The target is a DUF3509 domain-containing protein from Pseudomonas. Its binding site combines a helix with neighbouring strands and a loop.

Target sequence: MSTDVSAPVLTYMKSQFLPLGFQVLEESEKGFAVRIFNQQSGITILEARRNSSPYQMSQAEAQVWVTGIKREIDNQFDIRRKNSLAKV

Starting minibinder, 92 residues: SILSDGNLPPAPESELDRLVRMVKDMSEAELVAYVMSLKDANDALLFVDGMKQALEYAKRKGVSKKLIKKIKRILGVIQRRAKELEEEEKRQ

Structure prediction before any mutation:
């Protein structure tokens, strides 16, 4: 049932990552994949995949998933910051 | 999942190719102006990481030494900008 309408949880997730870009790379009953990126530069921050249907994903599951990705984004920027300093 | 411990995800090759083309096609003055327009330390740090990967990608593709040197110069400019923005954020 790949129609004109994306799963409502994906629309919710997009709003939660603003001002970062949110691109759905894959969406099917078997799962979905997204790309989180900086909209000014177009550079990818991370890609994330979930191997379960977004059409059956609850709001609570979506909130948990969003929270986990935001934590990973923060972790990755901490790594980038350390790598920048390590180049002494 | 790309949520692996302690590692940064590799950028897609199409994105690296775009970054190399940007450095090739823009003048140094235009590139410096673009870098100075960055106002967020995280945006600059992301650009540093992207350009480091783009440099290694460009070396693998065997682009001219002139372009490699230009990428290295621009990477240095981005690194300085990221440091400036990090220091600005600490004062706030």
């Amino acid at each position: 049932m790949s129609t004109d309408v994306s799963a409502p949880v994906l629309t919710y997730m997009k709003s939660q990552f603003l001002p970062l870009g949110f691109q759905v790379l894959e969406e099917s009953e078997k799962g979905f994949a997204v790309r989180i990126f900086n909209q000014q530069s177009g550079i990818t921050i991370l890609e994330a995949r979930r191997n379960s249907s977004p059409y059956q994903m609850s709001q609570a599951e979506a909130q948990v998933w969003v929270t986990g990705i935001k934590r990973e984004i923060d972790n990755q920027f901490d790594i980038r910051r350390k790598n920048s300093l390590a180049k002494v | 999942s790309i949520l692996s411990d302690g590692n940064l995800p590799p950028a897609p090759e199409s994105e690296l190719d775009r970054l190399v083309r940007m450095v090739k096609d823009m003048s140094e003055a235009e590139l410096v102006a673009y870098v100075m327009s960055l106002k967020d330390a995280n945006d600059a740090l992301l650009f540093v990481d992207g350009m480091k990967q783009a440099l290694e990608y460009a070396k693998r593709k065997g682009v001219s030494k002139k372009l490699i040197k230009k990428i290295k110069r621009i990477l240095g400019v981005i690194q300085r900008r990221a440091k400036e923005l990090e220091e600005e954020e600490k004062r706030q």

On the target, the site takes in Q76, F77, I79, R80, R81, N83 and S84 on the helix, R35, I45 and E47 on strands, and N38 and Q40 to T44 in the loop. All structures and outcomes here were computed, not measured. Each design was made from, and compared with, the best one so far, called the template.

## Design 1: P12T and L45D

The binder's loop residue P12 grazed target E47, and its L45, on helix 3, lay against target R80 and R81. The predicted verdict on P12T with L45D was a large loss. No reliable bound arrangement emerged. Lost leucine packing or a looser loop could have been responsible.

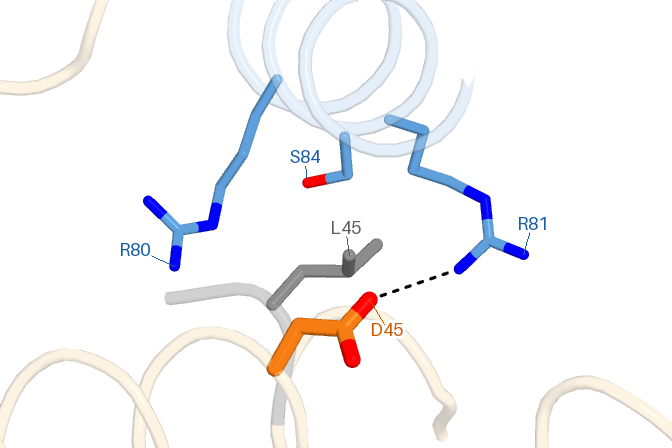
L45D beside target R80, R81 and S84, with the old side chain gray, the new one orange and target residues blue. Each close-up shows one of several predicted models, with close polar atoms joined by dashes; the text goes by what most predictions agree on, which may be fewer bonds.

## Design 2: D43Y

D43, on binder helix 3, formed a hydrogen bond with target N38. Taken alone, D43Y was predicted to bind far less tightly than the template. The binder could not be placed with confidence, perhaps because a bulky ring did not fit this small polar contact.

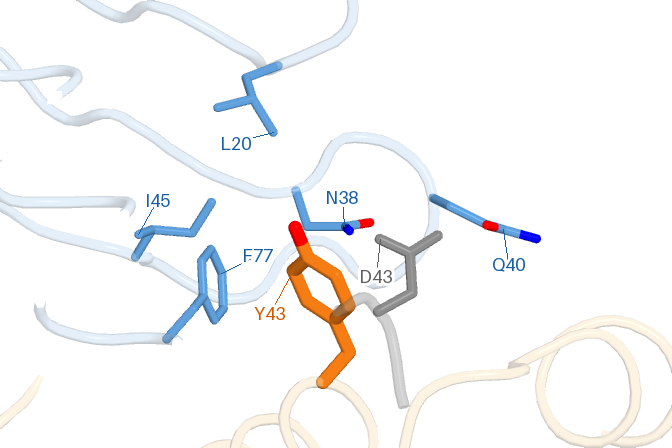
D43Y with target N38, Q40, I45 and F77.

## Design 3: L8Q and L45A

The binder's loop residue L8 rested on target Q76, I79 and R80, and its L45 on R80 and R81. With L8Q and L45A, computed binding came out weaker than for the template. The binder's placement became uncertain. Both changes removed nonpolar surface facing the target helix, and either may have mattered.

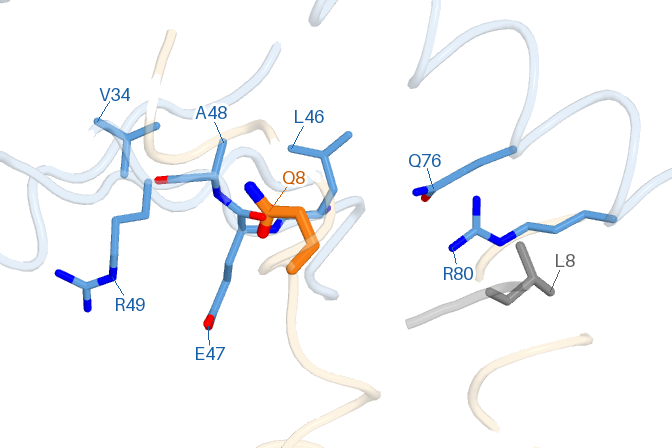
L8Q laid onto the template's pose, near target E47, Q76 and R80.

## Design 4: D5L

D5, in the binder's opening loop, had no lasting contact with the target. The binder bearing D5L was modelled as engaging about as tightly as the template, and the change was not kept. Leucine found no steady partner either, which probably explains the indifference.

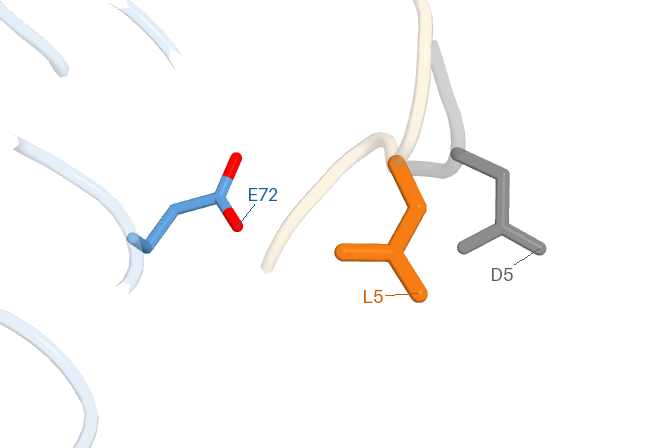
D5L with target E72.

## Design 5: N42I

N42, on binder helix 3, leaned on target F77 and hydrogen-bonded to R81. Predicted affinity after N42I was greatly reduced. There was no dependable pose. Isoleucine cannot make that hydrogen bond, and its branched shape may also have fitted poorly against F77.

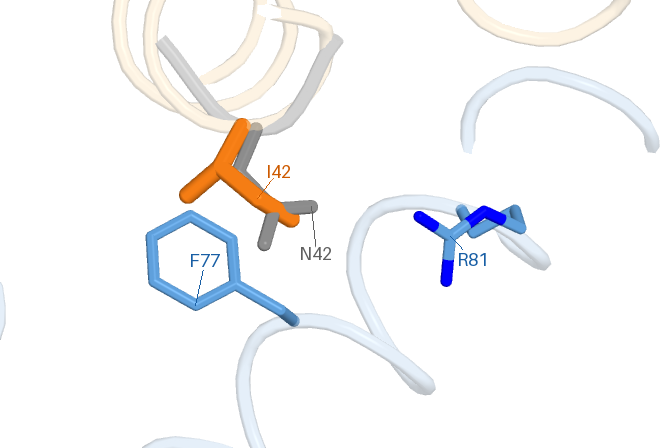
N42I laid onto the template's pose, with target F77 and R81.

## Design 6: A11L

The binder's loop residue A11 made no consistent target contact. For A11L, the computed verdict was a gain, and this became the template. Leucine reached target I43 and T44, while binder E15 stopped packing against them but kept its hydrogen bonds. The longer side chain probably helped by covering nonpolar surface that alanine could not reach.

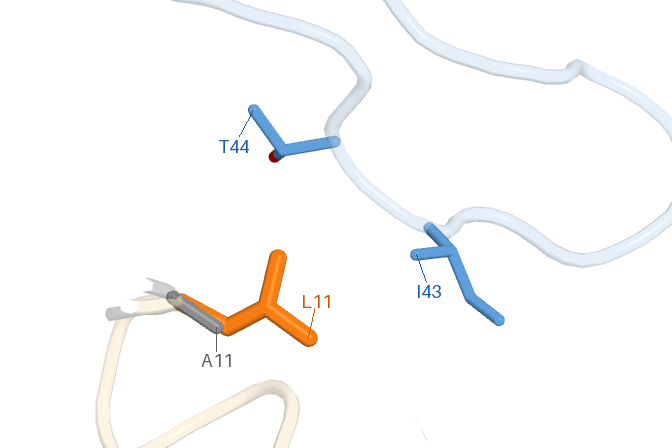
A11L with target I43 and T44.

## Design 7: E15L and E86W

E15, on binder helix 1, had a salt bridge to target R35 and hydrogen bonds to the backbone and side chain of T44. E86, on helix 4, packed and paired charges with target R81. Taken together, E15L and E86W were expected to bind much less tightly than the template. No trustworthy pose remained, plausibly because neither replacement could complement an arginine's charge, though their effects were not separated.

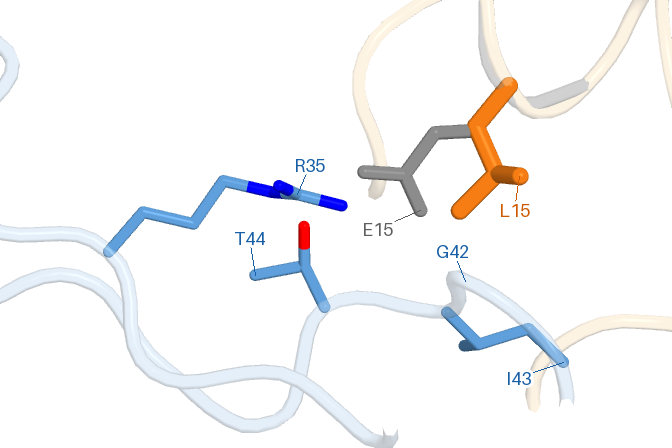
E15L laid onto the template's pose, with target R35, I43 and T44.

## Design 8: L8G

Binder L8 sat against target Q76, I79 and R80. With L8G, predicted binding came out weaker than for the template. Glycine only brushed Q76 and R80. A new hydrogen bond from binder N7 to target N83 apparently did not make up for the missing side chain.

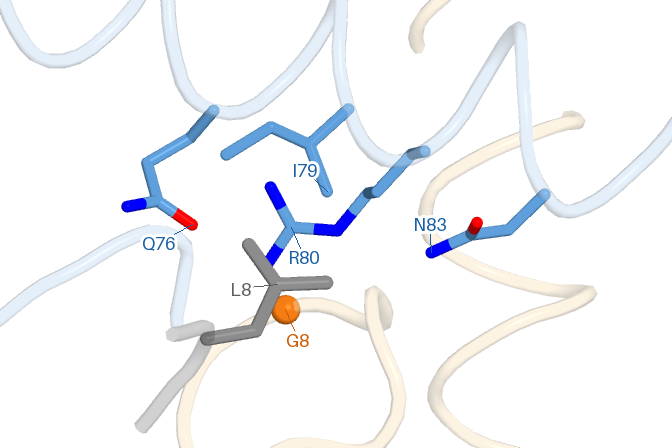
L8G with target Q76, I79, R80 and N83.

## Design 9: D43Y and L45G

On binder helix 3, D43 bonded to target N38, and L45 lay along target R80 and R81. The binder bearing D43Y and L45G was predicted to engage far less tightly than the template. Its position was unresolved. D43Y had already done similar harm alone, so the glycine's share was unclear.

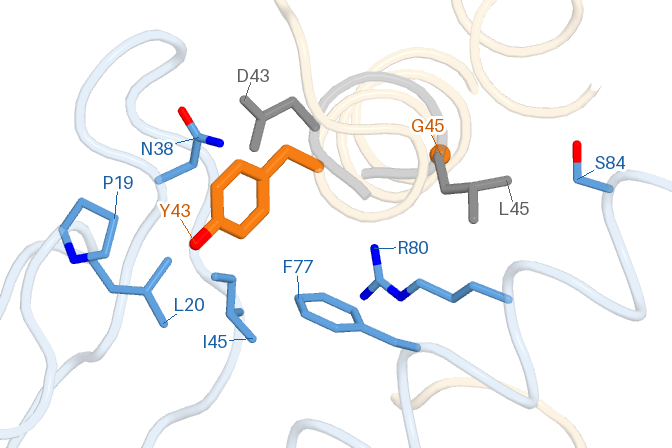
D43Y and L45G with target N38, I45, F77 and R80.

## Design 10: F47R

F47, on binder helix 3, covered target I43. Computed affinity after F47R was sharply reduced. No convincing complex formed in the prediction. A charged side chain was probably a poor partner for the nonpolar isoleucine.

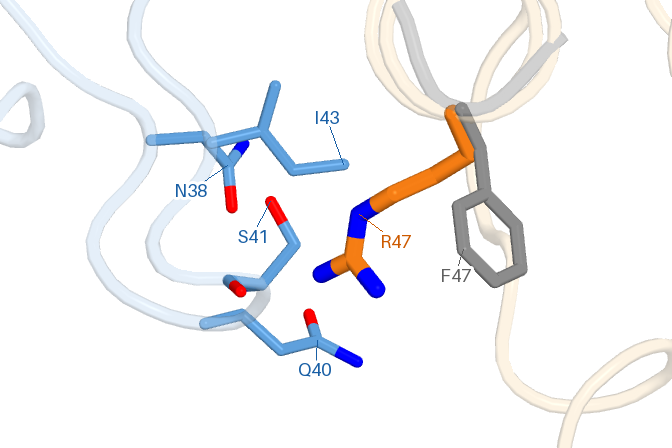
F47R laid onto the template's pose, with target N38, Q40, S41 and I43.

## Design 11: D5L and E15D

Binder D5 had no steady partner, while E15 held target R35 and T44. The predicted verdict on D5L with E15D was a gain, and both were carried forward. Aspartate kept the salt bridge and hydrogen bonds, and L5 remained unengaged. Binder P9 and P12 settled onto target Q76 and T44 respectively, and binder E86 traded its R81 contacts for a hydrogen bond to target S84.

The shorter acid may have drawn the binder's loop closer. D5L had been neutral alone, which points toward E15D, although that test used an earlier template.

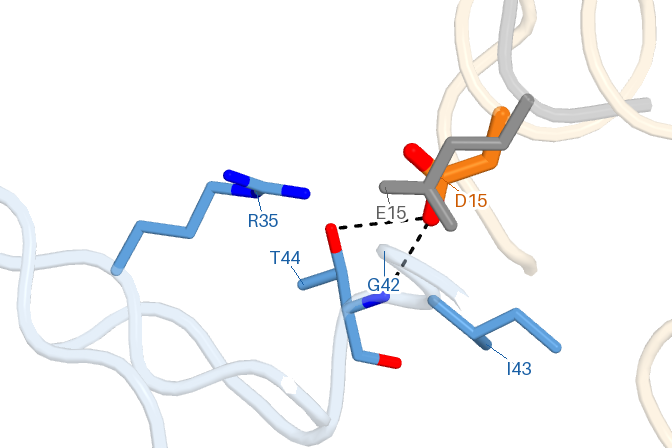
E15D with target R35, G42, I43 and T44.

## Design 12: L8G and P9S

In the binder's loop, L8 met target Q76, I79 and R80, and P9 met Q76. Taken together, L8G and P9S were modelled as binding far less tightly than the template. Both new residues made only glancing contact, the pose moved, and binder R18 lost its hydrogen bond to the backbone of target S41. The loss exceeded that of L8G on the previous template, suggesting that proline's packing or stiffness also mattered.

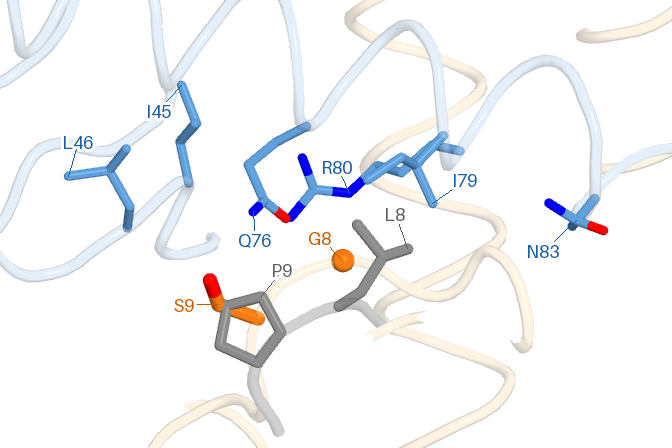
L8G and P9S with target Q76, I79 and R80.

## Design 13: N42Q and D43N

Binder N42 contacted target F77 and R81, and D43 bonded to target N38. With N42Q and D43N, computed binding came out much weaker than for the template. Q42 stayed on F77 but lost the R81 hydrogen bond, while N43 still bonded to N38.

The binder shifted: its L38, L46 and V48 gained packing on target Q40, R80 and S84 respectively, while its L45, L46 and E86 lost contacts with R80, I45 and S84. Either the extra length or the missing charge may have unsettled helix 3.

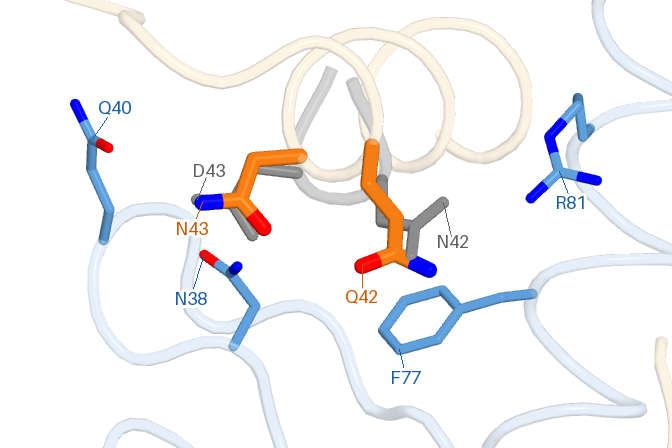
N42Q and D43N with target N38, Q40, F77 and R81.

## Design 14: L46P

L46, on binder helix 3, nestled among target N38, I43, I45 and F77. The binder bearing L46P was expected to engage less tightly than the template. Proline touched I45, F77 and R80 but let go of N38 and I43. Binder D43 gained packing on target Q40, while binder D49 lost its salt bridge to R80. Proline probably filled the space less well and may have strained the helix.

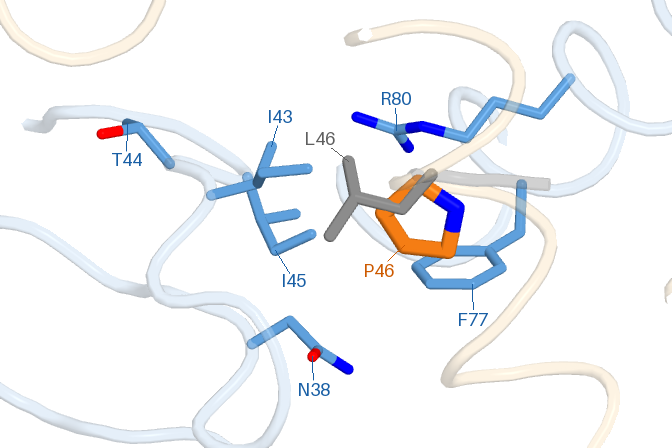
L46P with target N38, I43, I45, F77 and R80.

## Design 15: L38I

L38, in the binder loop before helix 3, only skimmed target Q40. Predicted affinity after L38I was improved, and this became the template. Isoleucine touched Q40 just as lightly, so the contacts did not explain the gain.

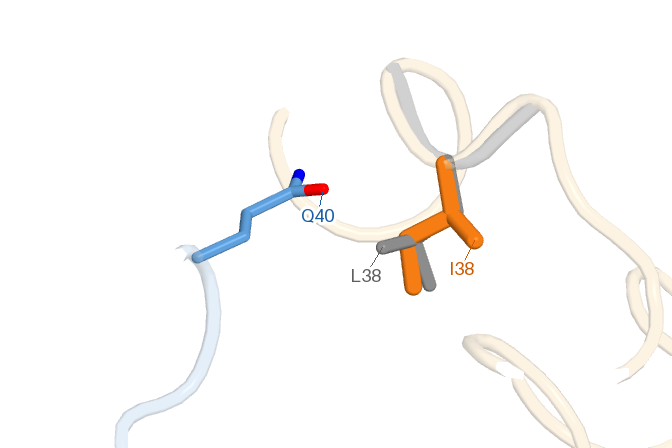
L38I with target Q40.

## Design 16: F47L

Binder F47 rested on target I43. For F47L, the computed verdict was neutral, and the template kept phenylalanine. Leucine also packed against I43. Set beside F47R, this suggested that the position needed nonpolar bulk but not necessarily a ring.

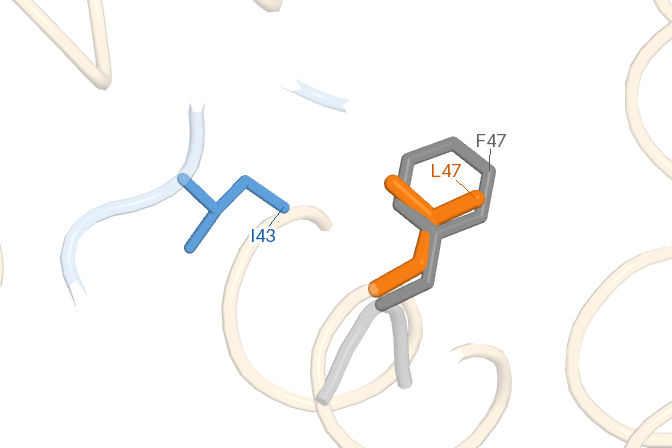
F47L with target I43.

## Design 17: P12E

The binder's loop residue P12 now lay against target T44. Taken alone, P12E was predicted to bind far less tightly than the template. The binder had no well-defined placement. Proline may have both supplied packing and held the loop in shape, which would also fit the loss in the design containing P12T.

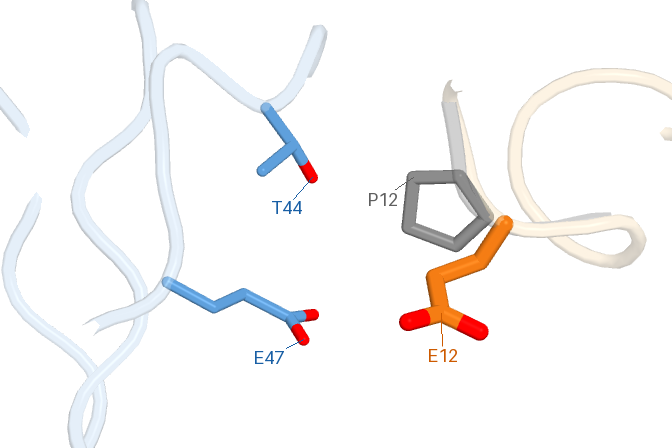
P12E laid onto the template's pose, with target T44 and E47.

## Design 18: L8D

Binder L8 packed against target Q76, I79 and R80. With L8D, modelled binding came out weaker than for the template. Aspartate kept only a faint contact with I79 and formed no salt bridge to R80. As with the other replacements here, lost nonpolar packing was a likely cause.

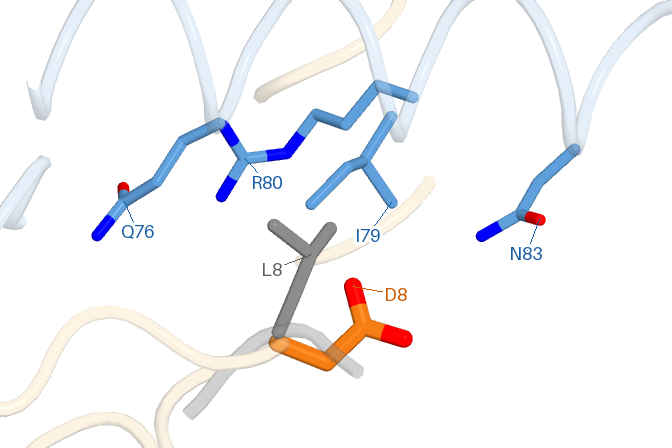
L8D with target Q76, I79, R80 and N83.

## The best design

Design 15 was the best overall, carrying D5L, A11L, E15D and L38I. It was predicted to bind far better than the start, and its interface was modelled with confidence.

Final sequence: SILSLGNLPPLPESDLDRLVRMVKDMSEAELVAYVMSIKDANDALLFVDGMKQALEYAKRKGVSKKLIKKIKRILGVIQRRAKELEEEEKRQ

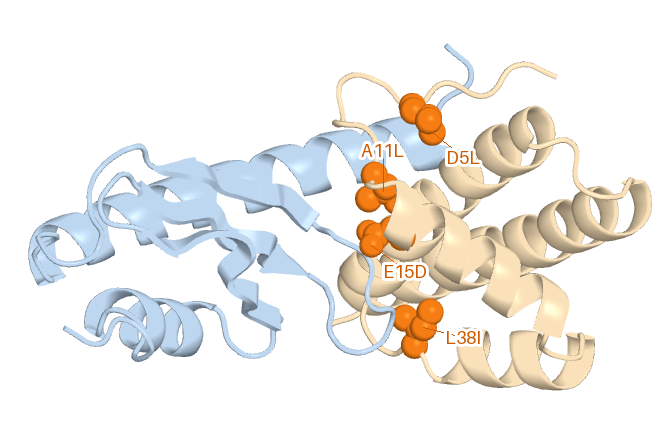
The whole final complex, with the target pale blue, the binder pale orange and side chains that differ from the start as orange spheres.

## What this target wants from a binder

The predictions favored nonpolar side chains over two neighbouring patches. Around target I43 and T44, these were binder L11, P12, L19 and either phenylalanine or leucine at 47. Along the target helix they were L8 and L45, with L46 spanning from target I43 to F77. Arginine offers a carbon stem as well as a charge, which may be why leucines suited R80 and R81.

Among polar contacts, the predictions favored short side chains: aspartate at binder 15 for target R35 and T44, asparagine at 42 for F77 and R81, and aspartate at 43 for N38. In the final model, binder D49 and E89 also paired with target R80 and R81, and binder Y34 and S37 hydrogen-bonded to target Q40, though none of these was varied. Isoleucine was preferred at binder 38 for no evident reason, and L5 reached target N83 only through its backbone.

The predictions argued against glycine or polar residues at binder 8, replacing the prolines at 9 and 12, arginine at 47, proline at 46, and even a conservative swap of the pair at 42 and 43. Designs that shrank or charged L45, or made both 15 and 86 hydrophobic, also fared poorly, although those changes, like P9S, were seen only in combination.